# A minibinder for a Uma2 family endonuclease

The site on this Uma2 family endonuclease from Bacteroidota posed a mixed chemical problem. A binder had to cover nonpolar side chains, satisfy the backbone of an exposed strand edge, and accommodate polar and charged groups nearby, which are costly to bury without a partner.

Target sequence: MPGKNHNRIQHRLNVELAKRYDQQYDFLPEQDLELPTGRAVPDLAIYPNLTYDWMKDTVRMTDPPLTTIEILSPRQALTDLTDKIQAVYFPAGVKSCWIVIPPLQTVHILTPDQPIATFTSGLITDPATGISLNLEGIFK

Starting binder: RRRRASRRALERAERRLEEAAADFREILRANADDGSGVAKFSYSSLRFLFALFQVAFRRFLDASDDADRRR

This is the structural model for those sequences.
């Protein structure tokens, strides 16, 4: 069950990403995924702009997002997220995964077969998508 | 007396957490690439650094929960 800090960060991420990228990407919070590698519900799923039929919903997406964002919960082990990324997201074709660690105010960007890129301030950039935003906009 | 001891324990846990977070962030700064400002880690290195921080964080969470229950 997410707390106030988790919910604030999710809100801030949507605001900052949409301000710059709404014309290129859709940002779906808590989107249920049914991937060939397993089921998951990332805190944010990033897709290229999708088309919508408001009379016919898709509850579980079977297409992998370009990027997932996961916000680490206070008592959650980091290995829970890194294991999910390597077992579920990357094998399904997700291009990048972000881990946000609220008590450290850090963002970590993972791409397949690359070291984890860790940011503590300033402009963060996802090399898989070219998405960038100012980290300080997330923790406010 | 128990309220006072619980408050002191929470304050100690909070200070240790602040120190652990500062240590973590300093390690990140020291390992940042020149010109890019990004630190790069293997999975095992990042998990190890986070585990050290998490000791302090779990102690703070436990102390905070104890203080709430005794309020």
């Amino acid at each position: 069950m997410p707390g106030k800090n988790h919910n604030r960060i999710q809100h801030r991420l949507n605001v900052e990403l949409a301000k710059r990228y709404d014309q290129q990407y859709d940002f779906l919070p808590e989107q249920d995924l049914e991937l060939p590698t397993g089921r998951a519900v990332p805190d944010l799923a990033i897709y290229p702009n999708l088309t919508y039929d408001w009379m016919k919903d898709t509850v579980r997406m079977t297409d992998p997002p370009l990027t997932t964002i996961e916000i680490l919960s206070p008592r959650q082990a980091l290995t829970d997220l890194t294991d999910k990324i390597q077992a579920v997201y990357f094998p399904a074709g997700v291009k990048s995964c972000w881990i946000v660690i609220p008590p450290l105010q850090t963002v970590h960007i993972l791409t397949p077969d690359q070291p984890i890129a860790t940011f503590t301030s300033g402009l963060i950039t996802d090399p898989a998508t070219g998405i960038s935003l100012n980290l300080e906009g997330i923790f406010k | 007396r128990r309220r006072r001891a619980s408050r002191r324990a929470l304050e100690r846990a909070e200070r240790r957490l602040e120190e652990a977070a500062a240590d973590f962030r300093e390690i990140l700064r020291a390992n940042a690439d020149d010109g890019s400002g990004v630190a790069k880690f293997s999975y095992s290195s990042l998990r190890f650094l986070f585990a050290l921080f998490q000791v302090a964080f779990r102690r703070f969470l436990d102390a905070s929960d104890d203080a709430d229950r005794r309020r």

The starting design laid a short strand against target residues I116 to T118. Its first helix touched target L104, and its second ran from target Q86 to the loop carrying P74 and R75. Every structure and binding effect described here was inferred by computation, not observed in an experiment.

Each mutant was compared with the baseline, the best design up to that point. The binder ends at residue 71, so all higher numbers belong to the target.

## The R75 loop and the helix contacts

The mutant R58E with L61V was predicted to bind more weakly than the start. R58, on the second helix, had hydrogen-bonded to the backbone of target R75, whereas glutamate found no steady partner. V61 still rested against P74 and R75, but binder Q54 lost its bond to the Q76 backbone. Glutamate cannot donate to a backbone carbonyl as arginine can, which may explain part of the decline.

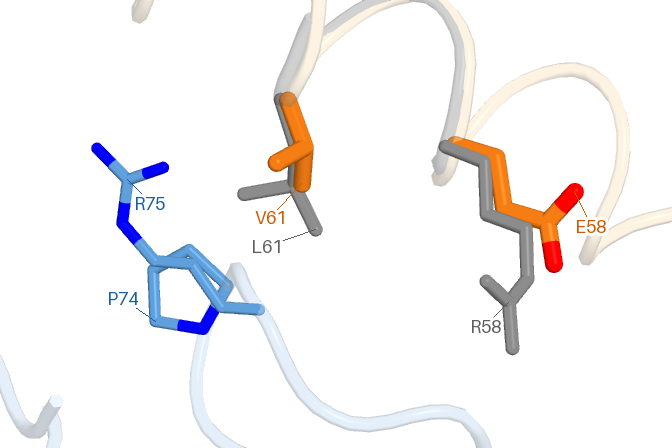
R58E and L61V near target P74 and R75, with the old binder laid onto the new pose, old side chains gray, new ones orange and target residues blue. Throughout, dashed lines are the polar contacts of just the one model drawn; the text counts only contacts that most of the models share.

R25K with D65E was superior by the score. On the first helix, K25 kept arginine's hydrogen bond to the target L104 backbone, gave up the one to T120, and added packing against L104. E65 preserved the salt bridge to R75. Lysine's flexible chain may have fitted the leucine better, though neither swap was tested alone. Both entered the baseline.

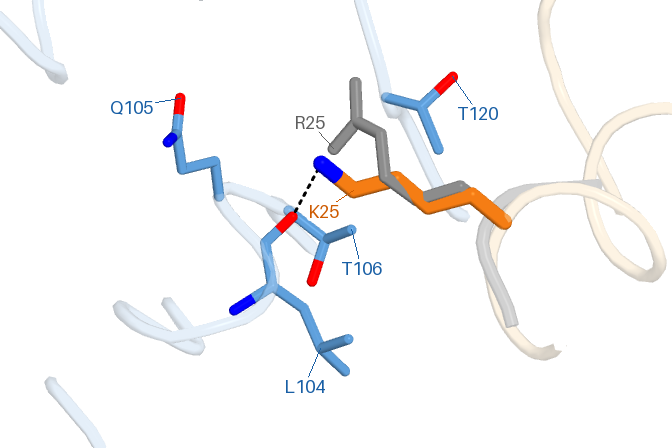
R25K beside target L104, Q105, T106 and T120.

Y43F with L61A was predicted to bind much more weakly. Without the hydroxyl, F43 still touched target Q86, L110 and I116 but no longer T82. Alanine reached P74 but not R75, and binder R58 lost its backbone bond. Trimming both ends of the second helix's contact face apparently outweighed new contacts with the target loop by Q54 and F57.

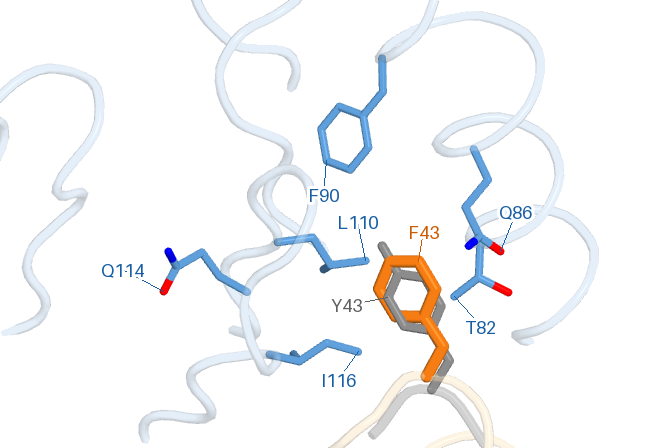
Y43F among target T82, Q86, L110 and I116.

## The strand and its flanking loops

Combining G37S and S42P gave a mutant far inferior by the score. Both loop positions had only grazed the target, and P42 made no steady contact. Between them, binder K40 and F41 lost their packing on P115 and T118, while R47 lost its bond to T82. Proline restricts the backbone and may have distorted the link between strand and helix.

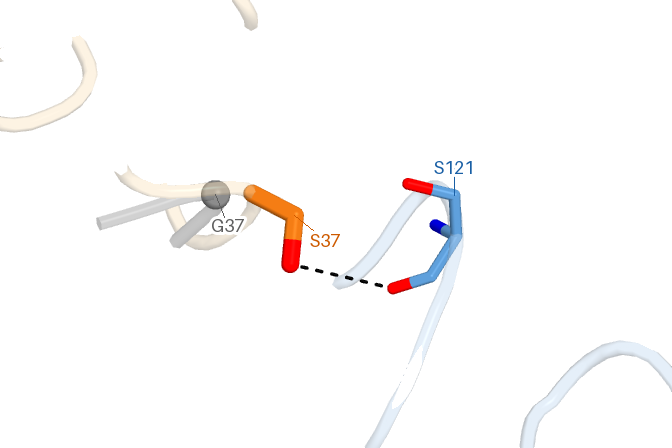
G37S near target S121.

## The face of the second helix

Predicted binding fell sharply with F53M and D62E. The F53 ring had covered target P103 and L104, but methionine reached only L104. E62 kept aspartate's charge yet lost the salt bridge to R75, a reminder that geometry matters too. Binder R47 also let go of T82 and D83, and F50 traded L72 for H108.

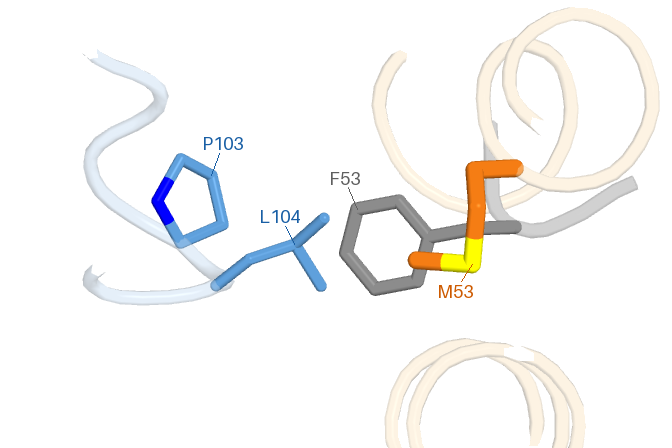
F53M beside target P103 and L104.

F50Y with L61Q was inferior by the score. Tyrosine occupied the same nonpolar patch of target L72, L78, I101 and L104, where its hydroxyl may have been hard to satisfy. Q61 touched P74 but not R75, and both binder D62 and E65 lost their salt bridges to that arginine.

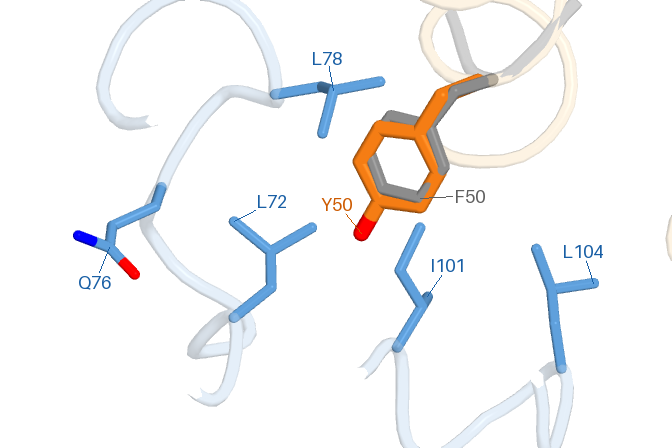
F50Y among target L72, L78, I101 and L104.

For K40P with R47M, the prediction was much weaker binding. Methionine replaced a hydrogen bond to target T82 and a salt bridge to D83 with packing on L78, T79 and T82. In the strand, P40 retained P115 but lost A117, and neighboring F41 came away from T118. Proline suits strands poorly and was a plausible culprit, although its effect was not isolated.

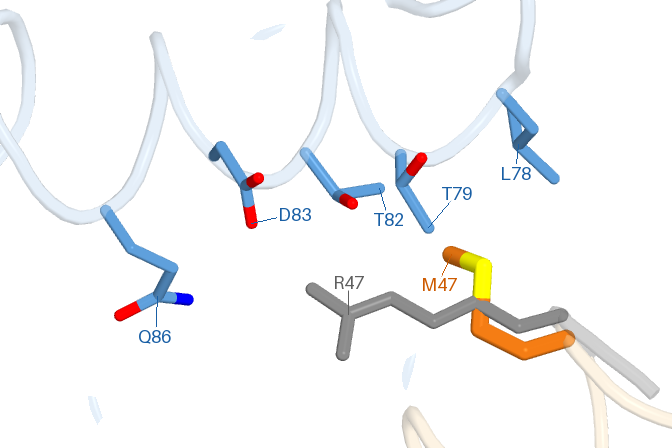
R47M near target L78, T79, T82 and D83.

## The strand edge and the adjoining surface

A39L with K40I proved far inferior by the score. L39 kept the backbone hydrogen bond to target T118, and I40 packed on P115 and A117 as lysine had. Only binder L28's contact with T118 disappeared, so the contacts did little to explain so large a drop.

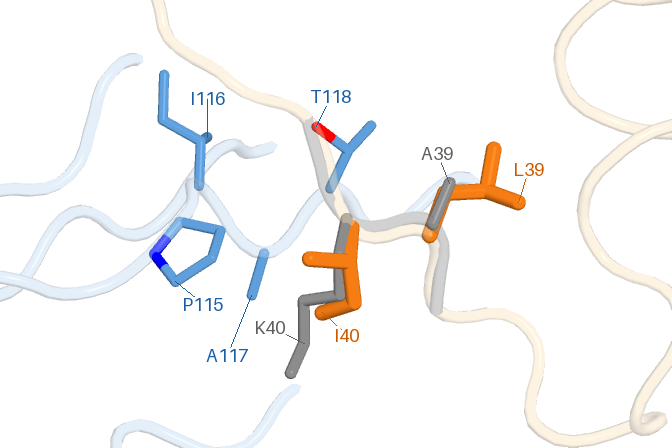
A39L and K40I along target P115 to T118.

F24H with L46F was predicted to bind more weakly. The larger F46 added target T82 and I99 to leucine's partners, L78, H108 and I116. However, the more polar H24 only brushed L104, binder K25 lost its hold on that residue, and Y43 left L110. Extra contacts in the middle seemingly failed to repay these losses.

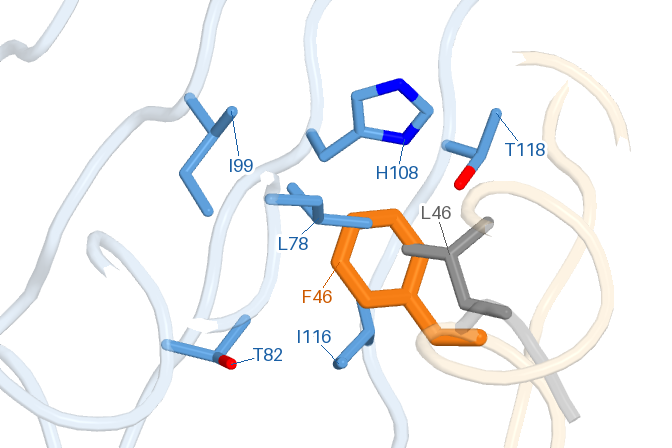
L46F among target L78, T82, I99, H108 and I116.

K40Y with Q54D left the score essentially unchanged and was not kept. Y40 matched lysine's packing on target P115 and A117. D54 exchanged glutamine's bond to the Q76 backbone for packing on A77 and L78 and hydrogen bonds to the L78 backbone and T79. Losses elsewhere, including binder L46 from L78 and R47 from T82, may have offset those gains.

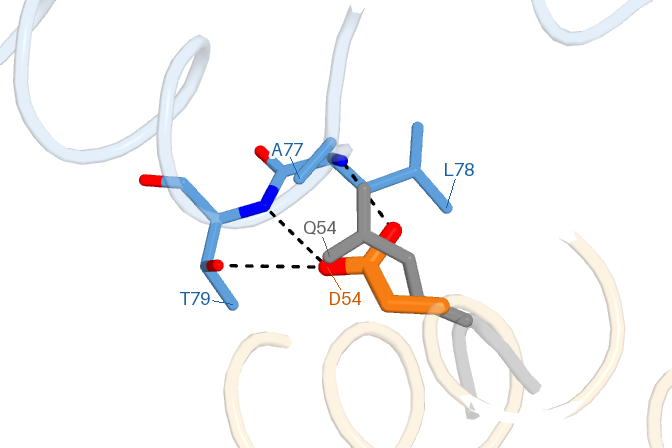
Q54D near target A77, L78 and T79, with the old binder laid onto the new pose.

## Around L104 and the ends of the second helix

Much weaker binding was predicted for F24M with D62S. Methionine still packed on target L104, but neighboring K25 lost its backbone bond there. Uncharged S62 could not form the salt bridge to R75, and binder R58's bond to that residue vanished too. Both ends of this contact surface appeared to loosen.

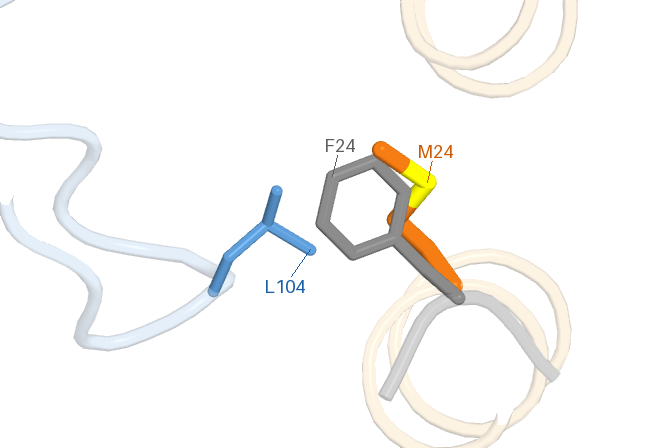
F24M beside target L104.

Y43L with L61V scored as far inferior. L43 kept target T82, Q86 and I116 but fell short of L110, while V61 made only glancing contact with P74 and R75. As with the earlier pair at these positions, smaller side chains probably covered the target less well.

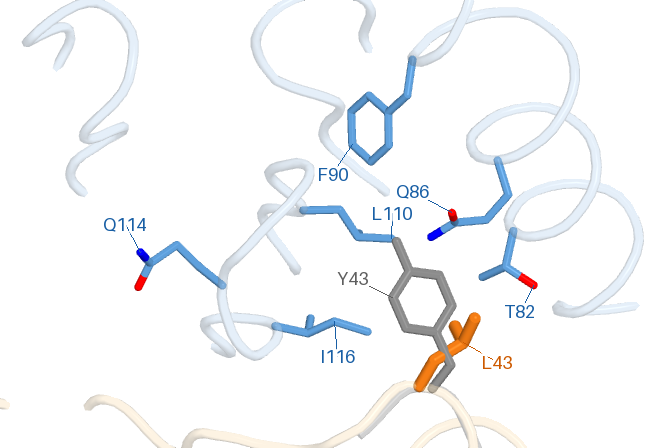
Y43L among target T82, Q86, L110 and I116.

F24I with K25Y was also far inferior by the score. The old pair had gripped target L104 through packing and a backbone hydrogen bond. The mutant could not be placed on the target with confidence, so its contacts offered no explanation.

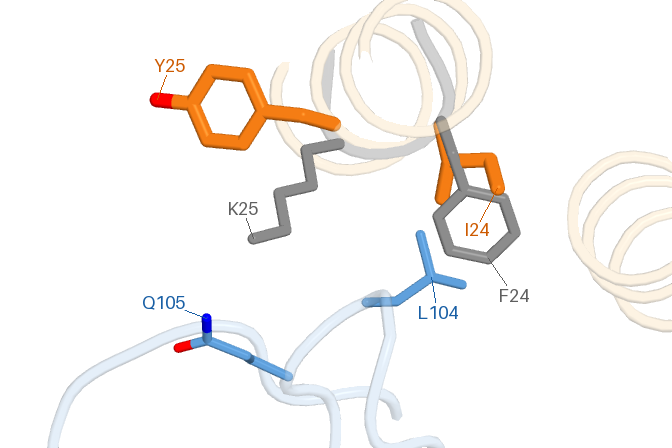
F24I and K25Y near target L104 and Q105, with the mutant laid onto the earlier design's pose.

## The target helix around T82

R47E with Q54D was predicted to bind more tightly. E47 kept the hydrogen bond to target T82 and packed on L78 and T79, but replaced the D83 salt bridge with a nearby like charge. D54 made no steady contact this time. Binder R58 gained packing on R75, while F50 left L104. These contacts did not clearly explain the gain. Since Q54D had been neutral alongside K40Y, R47E may have contributed, but only the pair was shown to help. Both swaps joined the baseline.

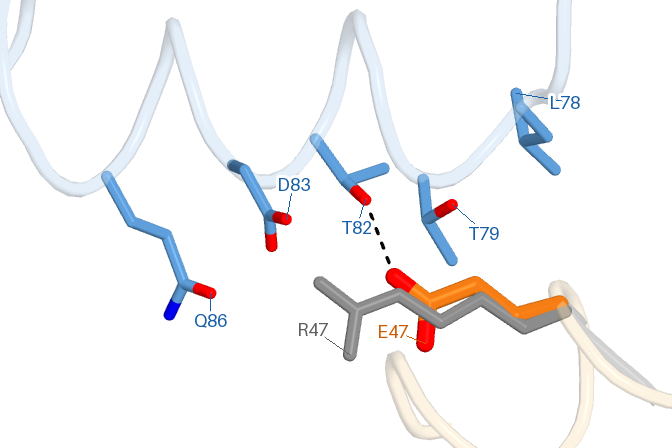
R47E near target L78, T79, T82 and D83.

## The loop leading into the strand

G37S with F41I scored about level with the new baseline, which stayed in place. S37 lightly touched the target from T118 to L123. I41 kept the backbone hydrogen bond to I116 but lost the ring's packing on T118. Binder F50 regained L104, while K40 left P115 and E47 left L78. Backbone pairing seemed to matter more here than the ring.

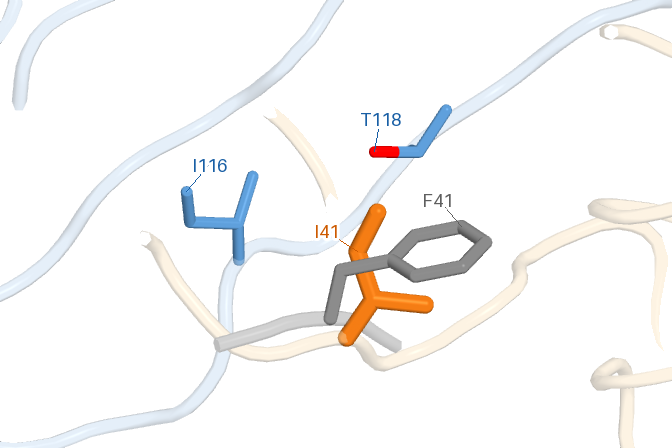
F41I beside target I116 and T118.

G37S with L61V was predicted to bind more weakly. Serine gained a hydrogen bond to the target S121 backbone, but valine again only skimmed P74 and R75, and binder R58 lost its packing on R75. Because G37S had been tolerated with F41I, the shorter side chain at 61 was the likelier cause.

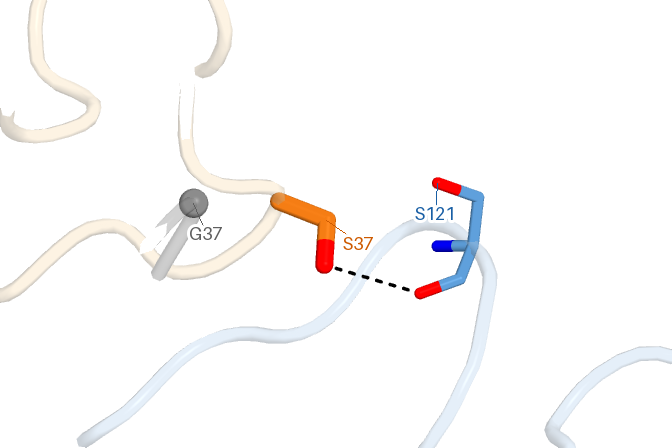
G37S near target S121.

## The whole interface

The best design carried R25K, R47E, Q54D and D65E. It was far superior to the start by the score, and its interface was predicted with confidence.

Final binder: RRRRASRRALERAERRLEEAAADFKEILRANADDGSGVAKFSYSSLEFLFALFDVAFRRFLDASEDADRRR

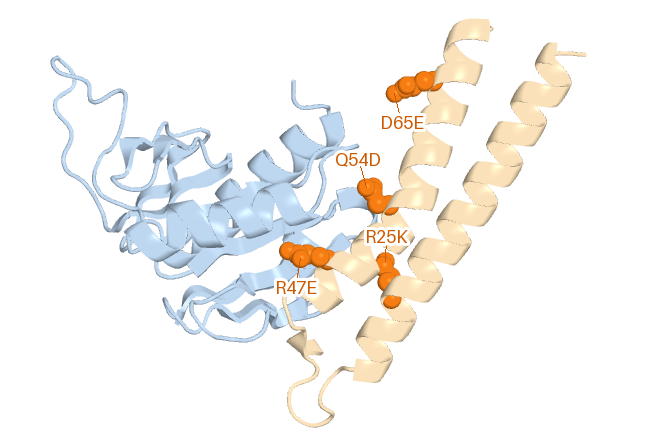
The final complex, with the target pale blue, the binder pale orange and side chains that differ from the start as orange spheres.

Because swaps came in pairs, preferences at single positions remained inferences. The predictions favored a binder strand whose residues 39 and 41 paired with the backbone of target T118 and I116, with F24 and K25 holding L104. Along the second helix, they favored tyrosine at 43, leucine at 46 and phenylalanine at 50 and 53 over the largely nonpolar surface. The unchanged F57 covered target P74 and P103.

At the target's R75 loop, the favored set was leucine at 61, arginine at 58, and acidic D62 and E65. Glutamate at 47 with aspartate at 54 was preferred even without a salt bridge to D83. The changes to avoid, on these predictions, were proline in or beside the strand, combined bulky nonpolar swaps at 39 and 40, smaller side chains at 43 or 61, replacement of F24, and loss of the salt bridges to target R75.